The target is a NERD domain-containing protein, possibly a single domain of it. Its binding site combines a helix near the C-terminus, the chain's tail, and a neighbouring stretch of strand and loop.

Target sequence: MDDINKNKGNQAEKKFKEWLDLHNIPYLYIQQDTKTFSPSLNKYFGSKRPDFMILIPNLGFIFIDIKYRKINETYKSFPLDSIETRKYSVLQRKFNLQIWYVLSNNTYGYKTWFWINVSKVLEEGRNPKFTSGKSSMDFFAIPITDFIQIATNDSLDRLFSKIFVEELK

The starting design is a three-helix minibinder of 71 residues: SARRVLRKIERLLEEERFSWSELRPVYIKAKALKQRFRDQNGGHITAKQLEEVFALAYRELQKAAAERRAQ

Modelled complex:
């Protein structure tokens, strides 16, 4: 069971590397082995680390956390962990950096990637209709329309426009 | 207000769909102005100065859109 979920996460990361290579986007893959991180880095990131740093011309690195997620077909949304989102939001402010979630799934062969900045997720999560129901589950159900949807052959212009706005702030 | 100008930028970006090659010069100019204001104020920027940064970005985007239509 856990091996199946781990394999889907690893495959999503591999497919994202292929997507980055296709678009000639320079990247660093962040190894999740805590032995490779300094104690000060572990203090701020702890057990939750983004998977990639990607290099944007004239801007520098932005951080990417890859998620394997299937669409909730009833609500047309993706679930995102609320605790992780709050932690990433703090890190964005503390270090003046951008963290983006990038979601995909194998239903269509990872051909569409759904991008959202952590600040947008947190903003939507303040609306009760996007917060998890009555159980102790602590997640945000974010509508797919809030994501920037990039198919394999799509232009990156909309994505770069949103990155530009986040950095201009 | 700075917030109002930022909303104008967001609207223009939705309408015009600029490429990164079109956005990059605007970003460089806006970042440079923002940094000059921060240097003047010991690392801070006032709301009025931030509005000027956004106004510069907006004007440069409008110019880029006009140039595209002329081609």
């Amino acid at each position: 069971m856990d091996d199946i979920n781990k394999n889907k996460g690893n495959q999503a990361e591999k497919k994202f590397k292929e997507w980055l290579d296709l678009h000639n986007i320079p990247y660093l893959y962040i190894q999740q082995d805590t032995k490779t991180f300094s104690p000060s880095l572990n203090k701020y990131f702890g057990s939750k680390r983004p998977d990639f740093m990607i290099l944007i011309p004239n801007l520098g690195f932005i951080f990417i956390d890859i998620k394997y997620r299937k669409i909730n077909e009833t609500y047309k949304s993706f679930p995102l962990d609320s605790i992780e989102t709050r932690k990433y939001s703090v890190l964005q402010r503390k270090f003046n950096l951008q963290i983006w979630y990038v979601l995909s799934n194998n239903t269509y062969g990872y051909k569409t990637w759904f991008w959202i900045n952590v600040s947008k997720v947190l903003e939507e999560g303040r609306n009760p209709k996007f917060t998890s129901g009555k159980s102790s589950m602590d997640f945000f159900a974010i509508p797919i329309t809030d994501f920037i949807q990039i198919a394999t052959n799509d232009s990156l212009d909309r994505l770069f426009s949103k990155i530009f706005v986040e950095e201009l702030k | 207000s700075a917030r109002r100008v930022l909303r104008k930028i967001e609207r223009l970006l939705e309408e015009e769909r600029f490429s990164w090659s079109e956005l990059r010069p605007v970003y460089i100019k806006a970042k440079a102005l923002k940094q000059r204001f921060r240097d003047q104020n010991g690392g801070h920027i006032t709301a009025k100065q931030l509005e000027e940064v956004f106004a510069l970005a907006y004007r440069e985007l409008q110019k880029a859109a006009a140039e595209r239509r002329a081609q």

All structures here are computed models of the complex, so every binding outcome is a prediction rather than a measurement. Each trial changes binder residues in the current lead, the best design so far.

## Trial 1

Q: On binder helix 2, L23 rests against target S161, and K34 hydrogen-bonds to the backbone of target K169. What does L23R+K34E do?

A: It is predicted to be very damaging. No reliable bound arrangement emerges. Burying a charge at 23 or reversing one at 34 could be responsible.

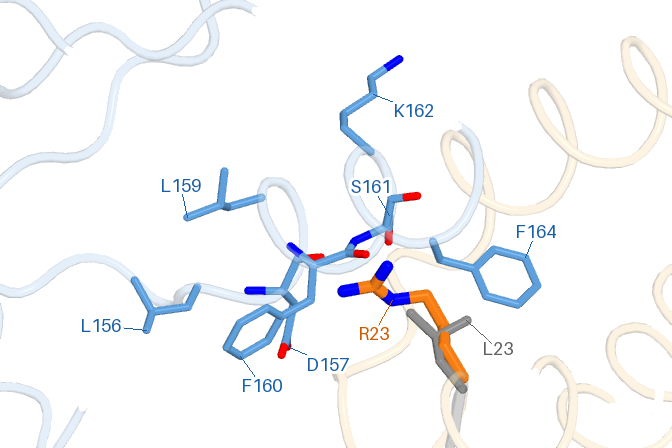
L23R overlaid on the earlier pose near target F160, S161 and F164, with the old side chain gray, the new one orange and target residues blue. Each close-up shows one of several predicted models, with close polar atoms joined by dashes; a bond that most other predictions lack is treated as absent in the text.

## Trial 2

Q: Binder loop residue F18 grazes target D157 and S161, and L23 also meets that serine. How does F18R+L23M fare?

A: The pair is predicted to be tolerated, without displacing the current lead. R18 makes no lasting contact, while M23 lies against target F160, S161 and F164. Flexible, nonpolar methionine probably substitutes adequately for leucine.

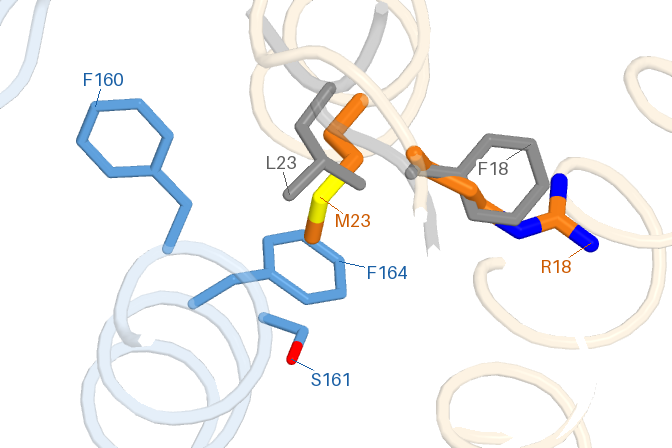
F18R+L23M with target F160, S161 and F164.

## Trial 3

Q: I28, on helix 2, leans on target N58. What follows from I28H?

A: Predicted affinity is essentially unchanged, and I28 stays. Histidine only brushes target N58, suggesting that this contact contributes little.

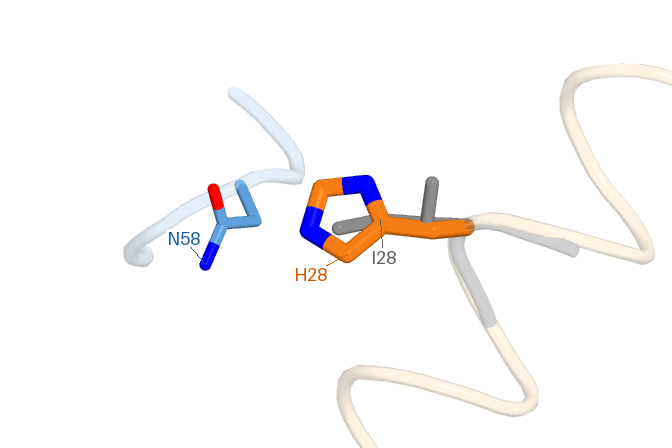
I28H beside target N58.

## Trial 4

Q: V26, on helix 2, scarcely reaches target F164. What about V26F?

A: The variant is predicted to bind about as well and is not adopted. The ring also just skims target F164, so its extra bulk apparently goes unused.

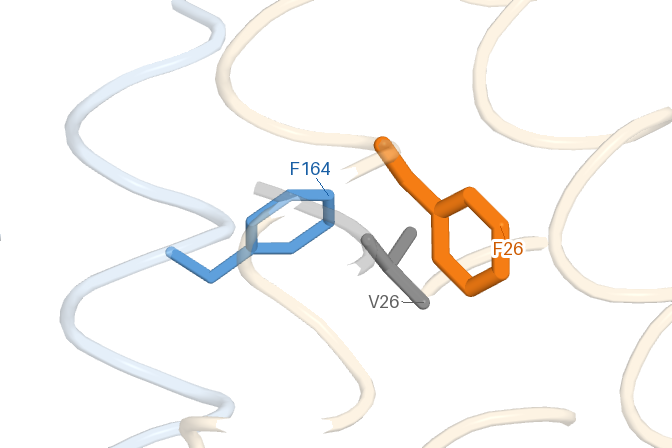
V26F near target F164.

## Trial 5

Q: W20, on helix 2, sits against target P57 and F160, while K34 bonds to the target K169 backbone. What does W20R+K34L bring?

A: It is expected to reduce affinity. The binder cannot be placed with confidence. Arginine may suit the nonpolar patch poorly, and leucine's side chain cannot donate a hydrogen bond.

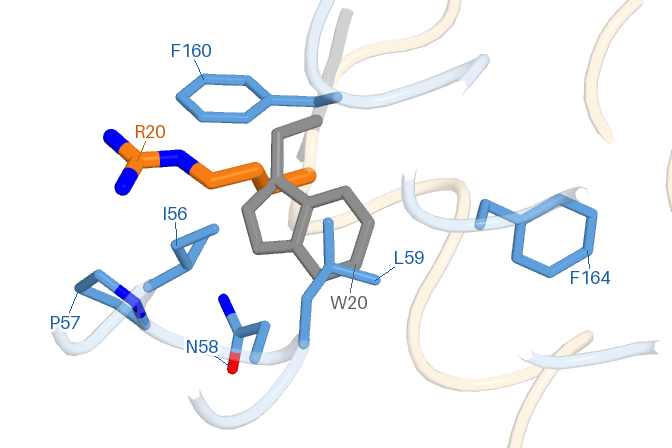
W20R with target I56, P57, L59 and F160.

## Trial 6

Q: R24, on helix 2, touches and hydrogen-bonds to target N58, and F54, on helix 3, contacts target L168. How does R24A+F54L compare?

A: It is predicted to bind better and becomes the current lead. Both smaller residues keep their partners, without the hydrogen bond. Binder W20 now reaches target I56, and binder L61 reaches target F164. Less bulk may allow closer seating, though neither change is tested alone.

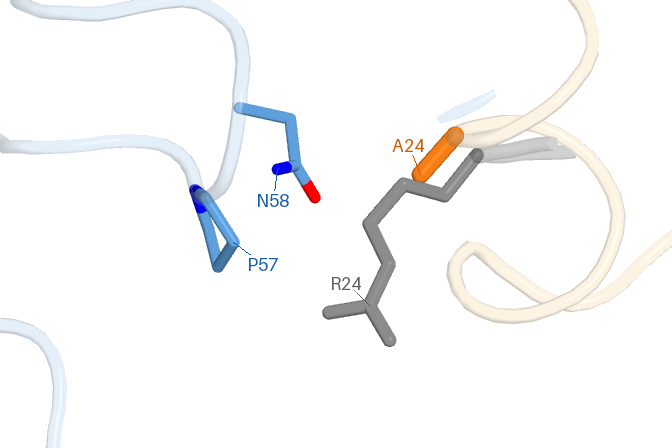
R24A beside target P57 and N58.

## Trial 7

Q: L54 lies against target L168. What happens with L54Y?

A: The change is expected to enhance affinity and is carried forward. Y54 retains target L168, while binder L23 shifts from target S161 to F160. Tyrosine may cover the leucine while offering its hydroxyl to water, but the contacts give no clear explanation.

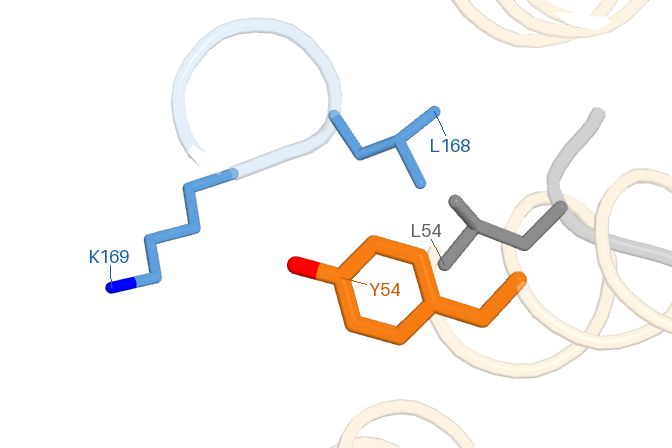
L54Y with target L168 and K169.

## Trial 8

Q: E10, on helix 1, contacts target V165. W20 spans target I56, P57, L59, F160 and F164 and bonds to the P57 backbone. K34 bonds to the backbone of target L168 and K169. What does E10A+W20V+K34R do?

A: The trio is predicted to be advantageous and is kept. A10 hardly meets target V165, and R34 holds the target K169 backbone. V20 touches target P57, L156 and F160, with a backbone hydrogen bond to D157. Binder E14 gains a salt bridge to target R158. This rearrangement may help, but no single change can be credited.

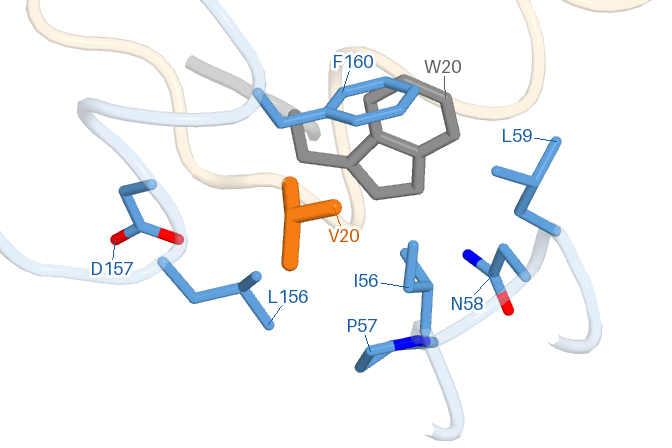
W20V among target P57, L156, D157 and F160.

## Trial 9

Q: L13, on helix 1, meets target S161, and Y27, on helix 2, lies across target L59, F160, F164 and E167. What comes of L13W+Y27E?

A: Binding is predicted to be far worse, and no dependable complex forms in the model. Glutamate would put a charge near nonpolar residues and acidic target E167, while tryptophan may be too large.

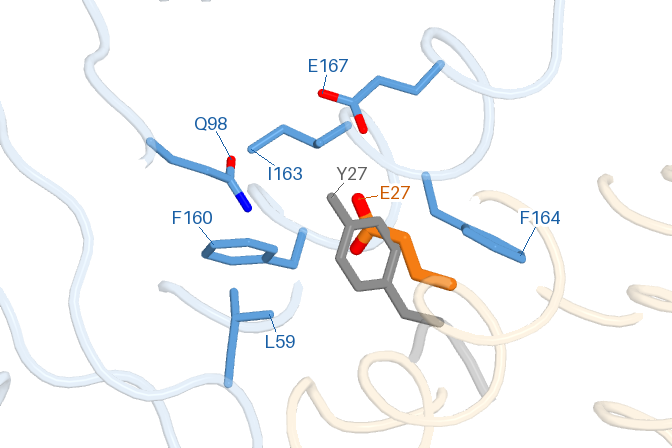
Y27E with target L59, F160, F164 and E167.

## Trial 10

Q: On helix 2, S21 makes a backbone hydrogen bond to target N58, while K31 forms a salt bridge with target E167 and touches L168. What about S21K+K31N?

A: It is expected to reduce affinity sharply. K21 preserves the backbone bond, but N31 has no stable partner. Losing lysine's reach and charge is a plausible cause.

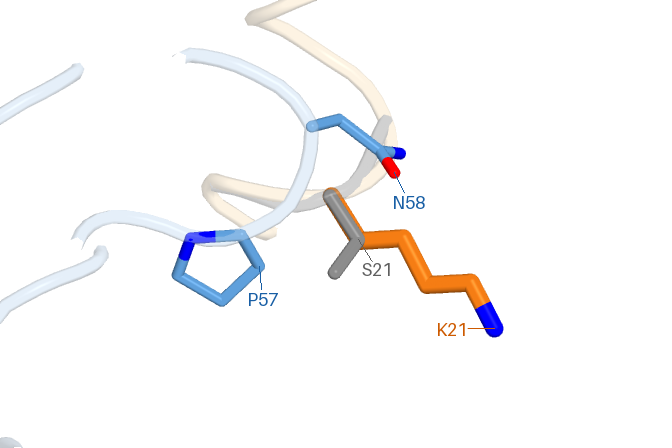
S21K near target P57 and N58.

## Trial 11

Q: V20 contacts target P57, L156 and F160 and bonds through its backbone to D157. How does V20W fare?

A: It is predicted to bind worse, so valine stays. Tryptophan regains its broad contacts, but binder S21 loses its bond to target N58, and binder E14 switches from target R158 to K162. In this setting, the large ring may force less favorable seating.

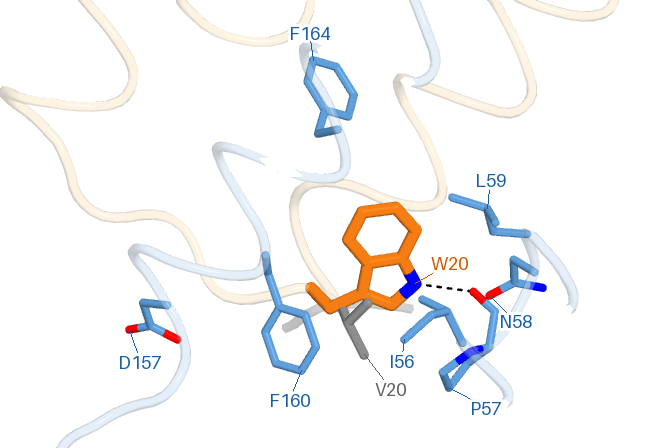
V20W among target I56, P57, L59, F160 and F164.

## Trial 12

Q: L23 nestles against target F160, S161 and F164. What is the effect of L23I?

A: It is predicted to be very damaging. I23 keeps those partners, yet binder K31 loses target E167 and L168, and binder A30 also loses that leucine. Branching next to the backbone may shift helix 2.

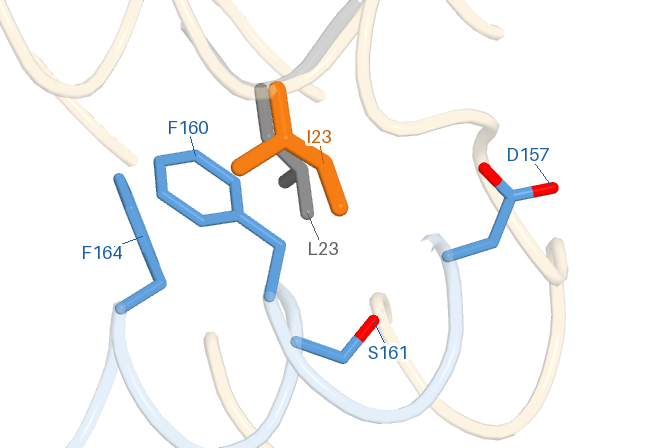
L23I against target F160, S161 and F164.

## Trial 13

Q: V20 touches target P57, L156 and F160, and Y27 touches target L59, F160, F164 and E167. What does V20W+Y27L give?

A: The pair is expected to enhance affinity and joins the current lead. W20 again covers its nonpolar patch, while L27 leaves target F160 and gains L168. Since V20W alone is unfavorable, Y27L makes the difference here. Tryptophan and tyrosine share several partners, so leucine may relieve crowding.

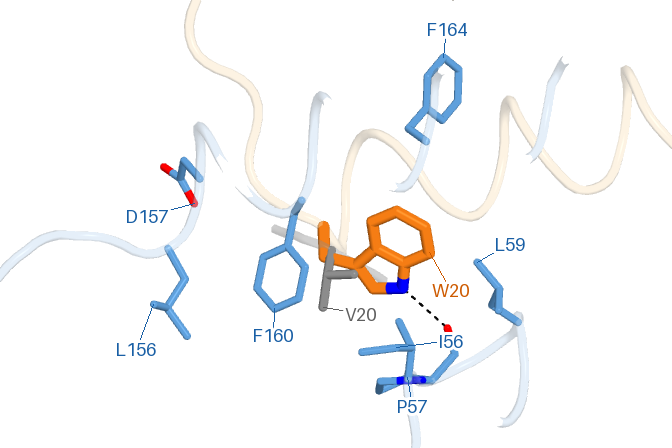
V20W with target I56, P57, L59, F160 and F164.

## Trial 14

Q: I9, on helix 1, grazes target F164 and L168. W20 covers target I56, P57, L59, F160 and F164 and bonds to the P57 backbone. What about I9V+W20F?

A: The variant is predicted to bind far worse. V9 remains peripheral, while F20 gains target N58 but loses I56, F164 and the hydrogen bond. The missing indole ring and its NH probably matter, although I9V may contribute.

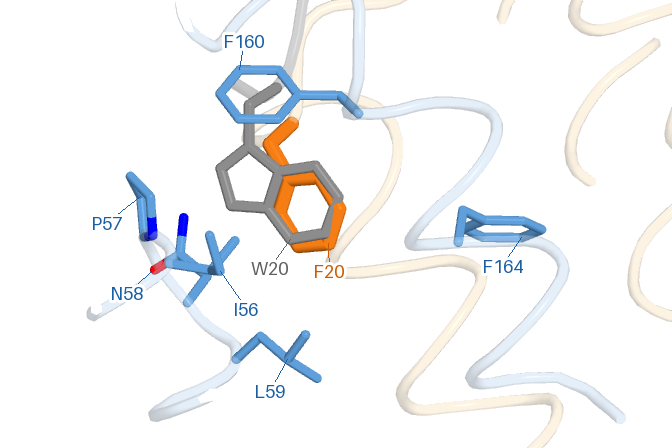
W20F near target P57, N58, L59 and F160.

## Trial 15

Q: L27 sits among target L59, F164, E167 and L168. What does L27F do?

A: It is expected to reduce affinity greatly. Both F27 and binder A57 lose target L168. A rigid ring may fit poorly alongside binder W20, as tyrosine seems to.

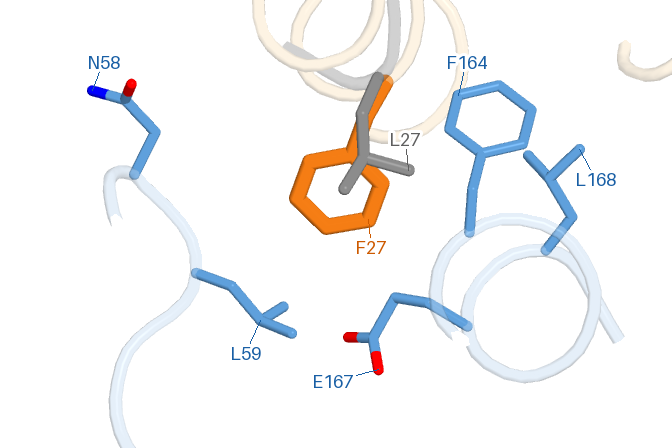
L27F among target L59, F164, E167 and L168.

## Trial 16

Q: L23 contacts target F164, while L27 contacts target L59, F164, E167 and L168. How does L23I+L27F behave?

A: Together they are predicted to be very damaging. I23 adds target S161, but F27 again misses target L168, and binder W20 loses target L59. Neither shape appears to compensate for the other.

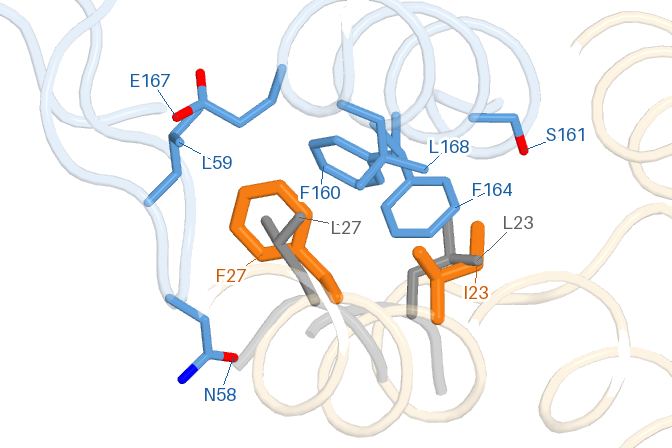
L23I+L27F with target L59, S161, F164 and L168.

## Trial 17

Q: A24 touches target N58, while L50, on helix 3, has no persistent target contact. What follows from A24R+L50K?

A: Binding is predicted to be much worse. R24 still meets target N58, but binder I28 no longer does. The contacts explain little: arginine may crowd the target loop, or lysine may disturb the binder's fold.

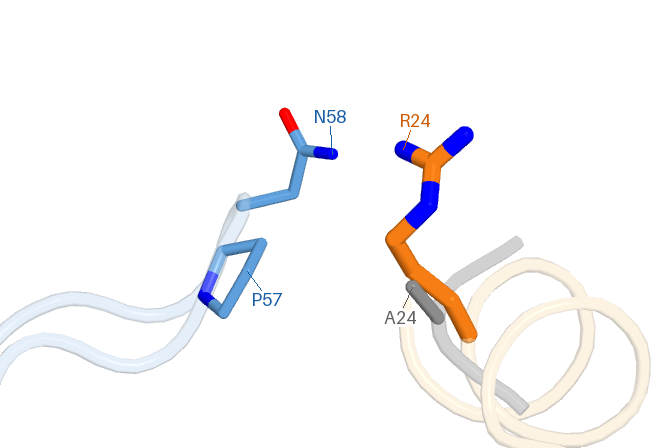
A24R beside target P57 and N58.

## Trial 18

Q: In the binder loop, F18 brushes target D157 and S161, and S19 brushes that same aspartate. K31 pairs with target E167. What does F18Y+S19N+K31T bring?

A: It is expected to reduce affinity substantially. Y18 and T31 lack lasting contacts, and N19 only skims target F160. As in trial 10, the lost salt bridge is a likely cause, though neither trial isolates it.

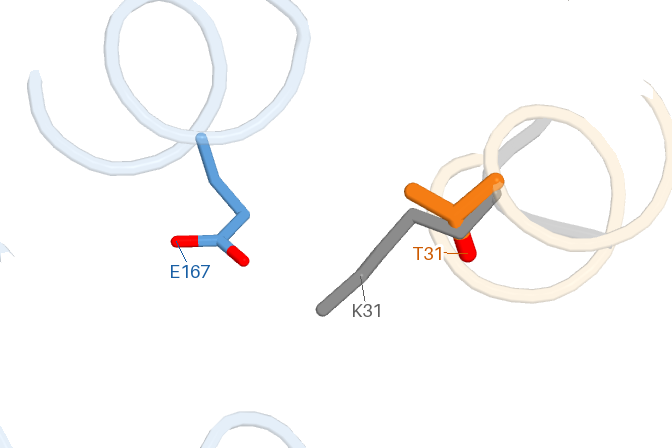
K31T near target E167.

## Trial 19

Q: F18 grazes target D157 and S161, L27 meets target L59, F164, E167 and L168, and L61, on helix 3, touches target F164. How does F18N+L27Q+L61Q fare?

A: It is predicted to bind far worse, with no convincing placement on the target. Polar amides are probably poor replacements for the leucines around target F164.

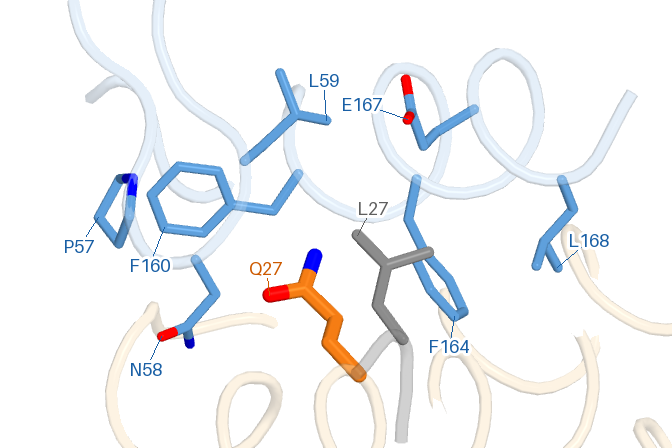
L27Q with target L59, F164, E167 and L168.

## What the predictions favor

The best design comes from trial 13 and is predicted to bind far better than the start, from which it differs by E10A+R24A+Y27L+K34R+F54Y.

Final sequence: SARRVLRKIARLLEEERFSWSELAPVLIKAKALRQRFRDQNGGHITAKQLEEVYALAYRELQKAAAERRAQ

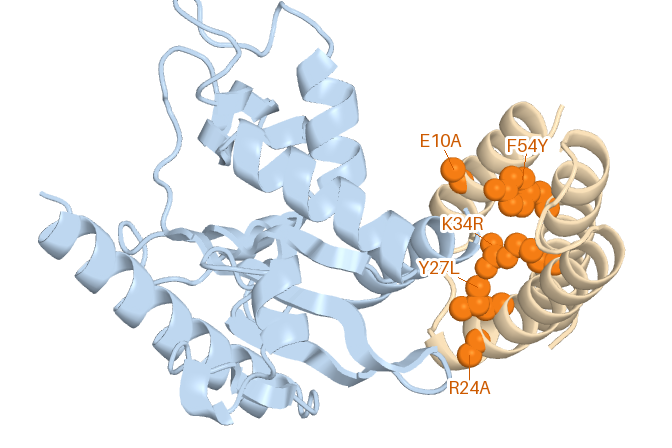
The final complex, with the target pale blue, the binder pale orange and side chains that differ from the start as orange spheres.

The predictions favor a closely fitted nonpolar face on binder helix 2. Tryptophan at 20 covers the patch around target P57 and F160, and works best with leucine at 27. Leucine at 23 meets target F164, with methionine tolerated in the starting design. Helix 3 adds L61 against target F164 and favors tyrosine over leucine at 54, against target L168. A small residue at 24 appears to suit target N58.

Around this core, the models place binder K31 against target E167, binder E14 against target K162, and binder R34 on the backbone of the target's tail.

The predictions argue against isoleucine at 23 and aromatic rings at 27 alongside W20. Less certainly, because the changes come in combinations, they also disfavor charged or polar residues in the core, phenylalanine at 20, and short, neutral side chains at 31.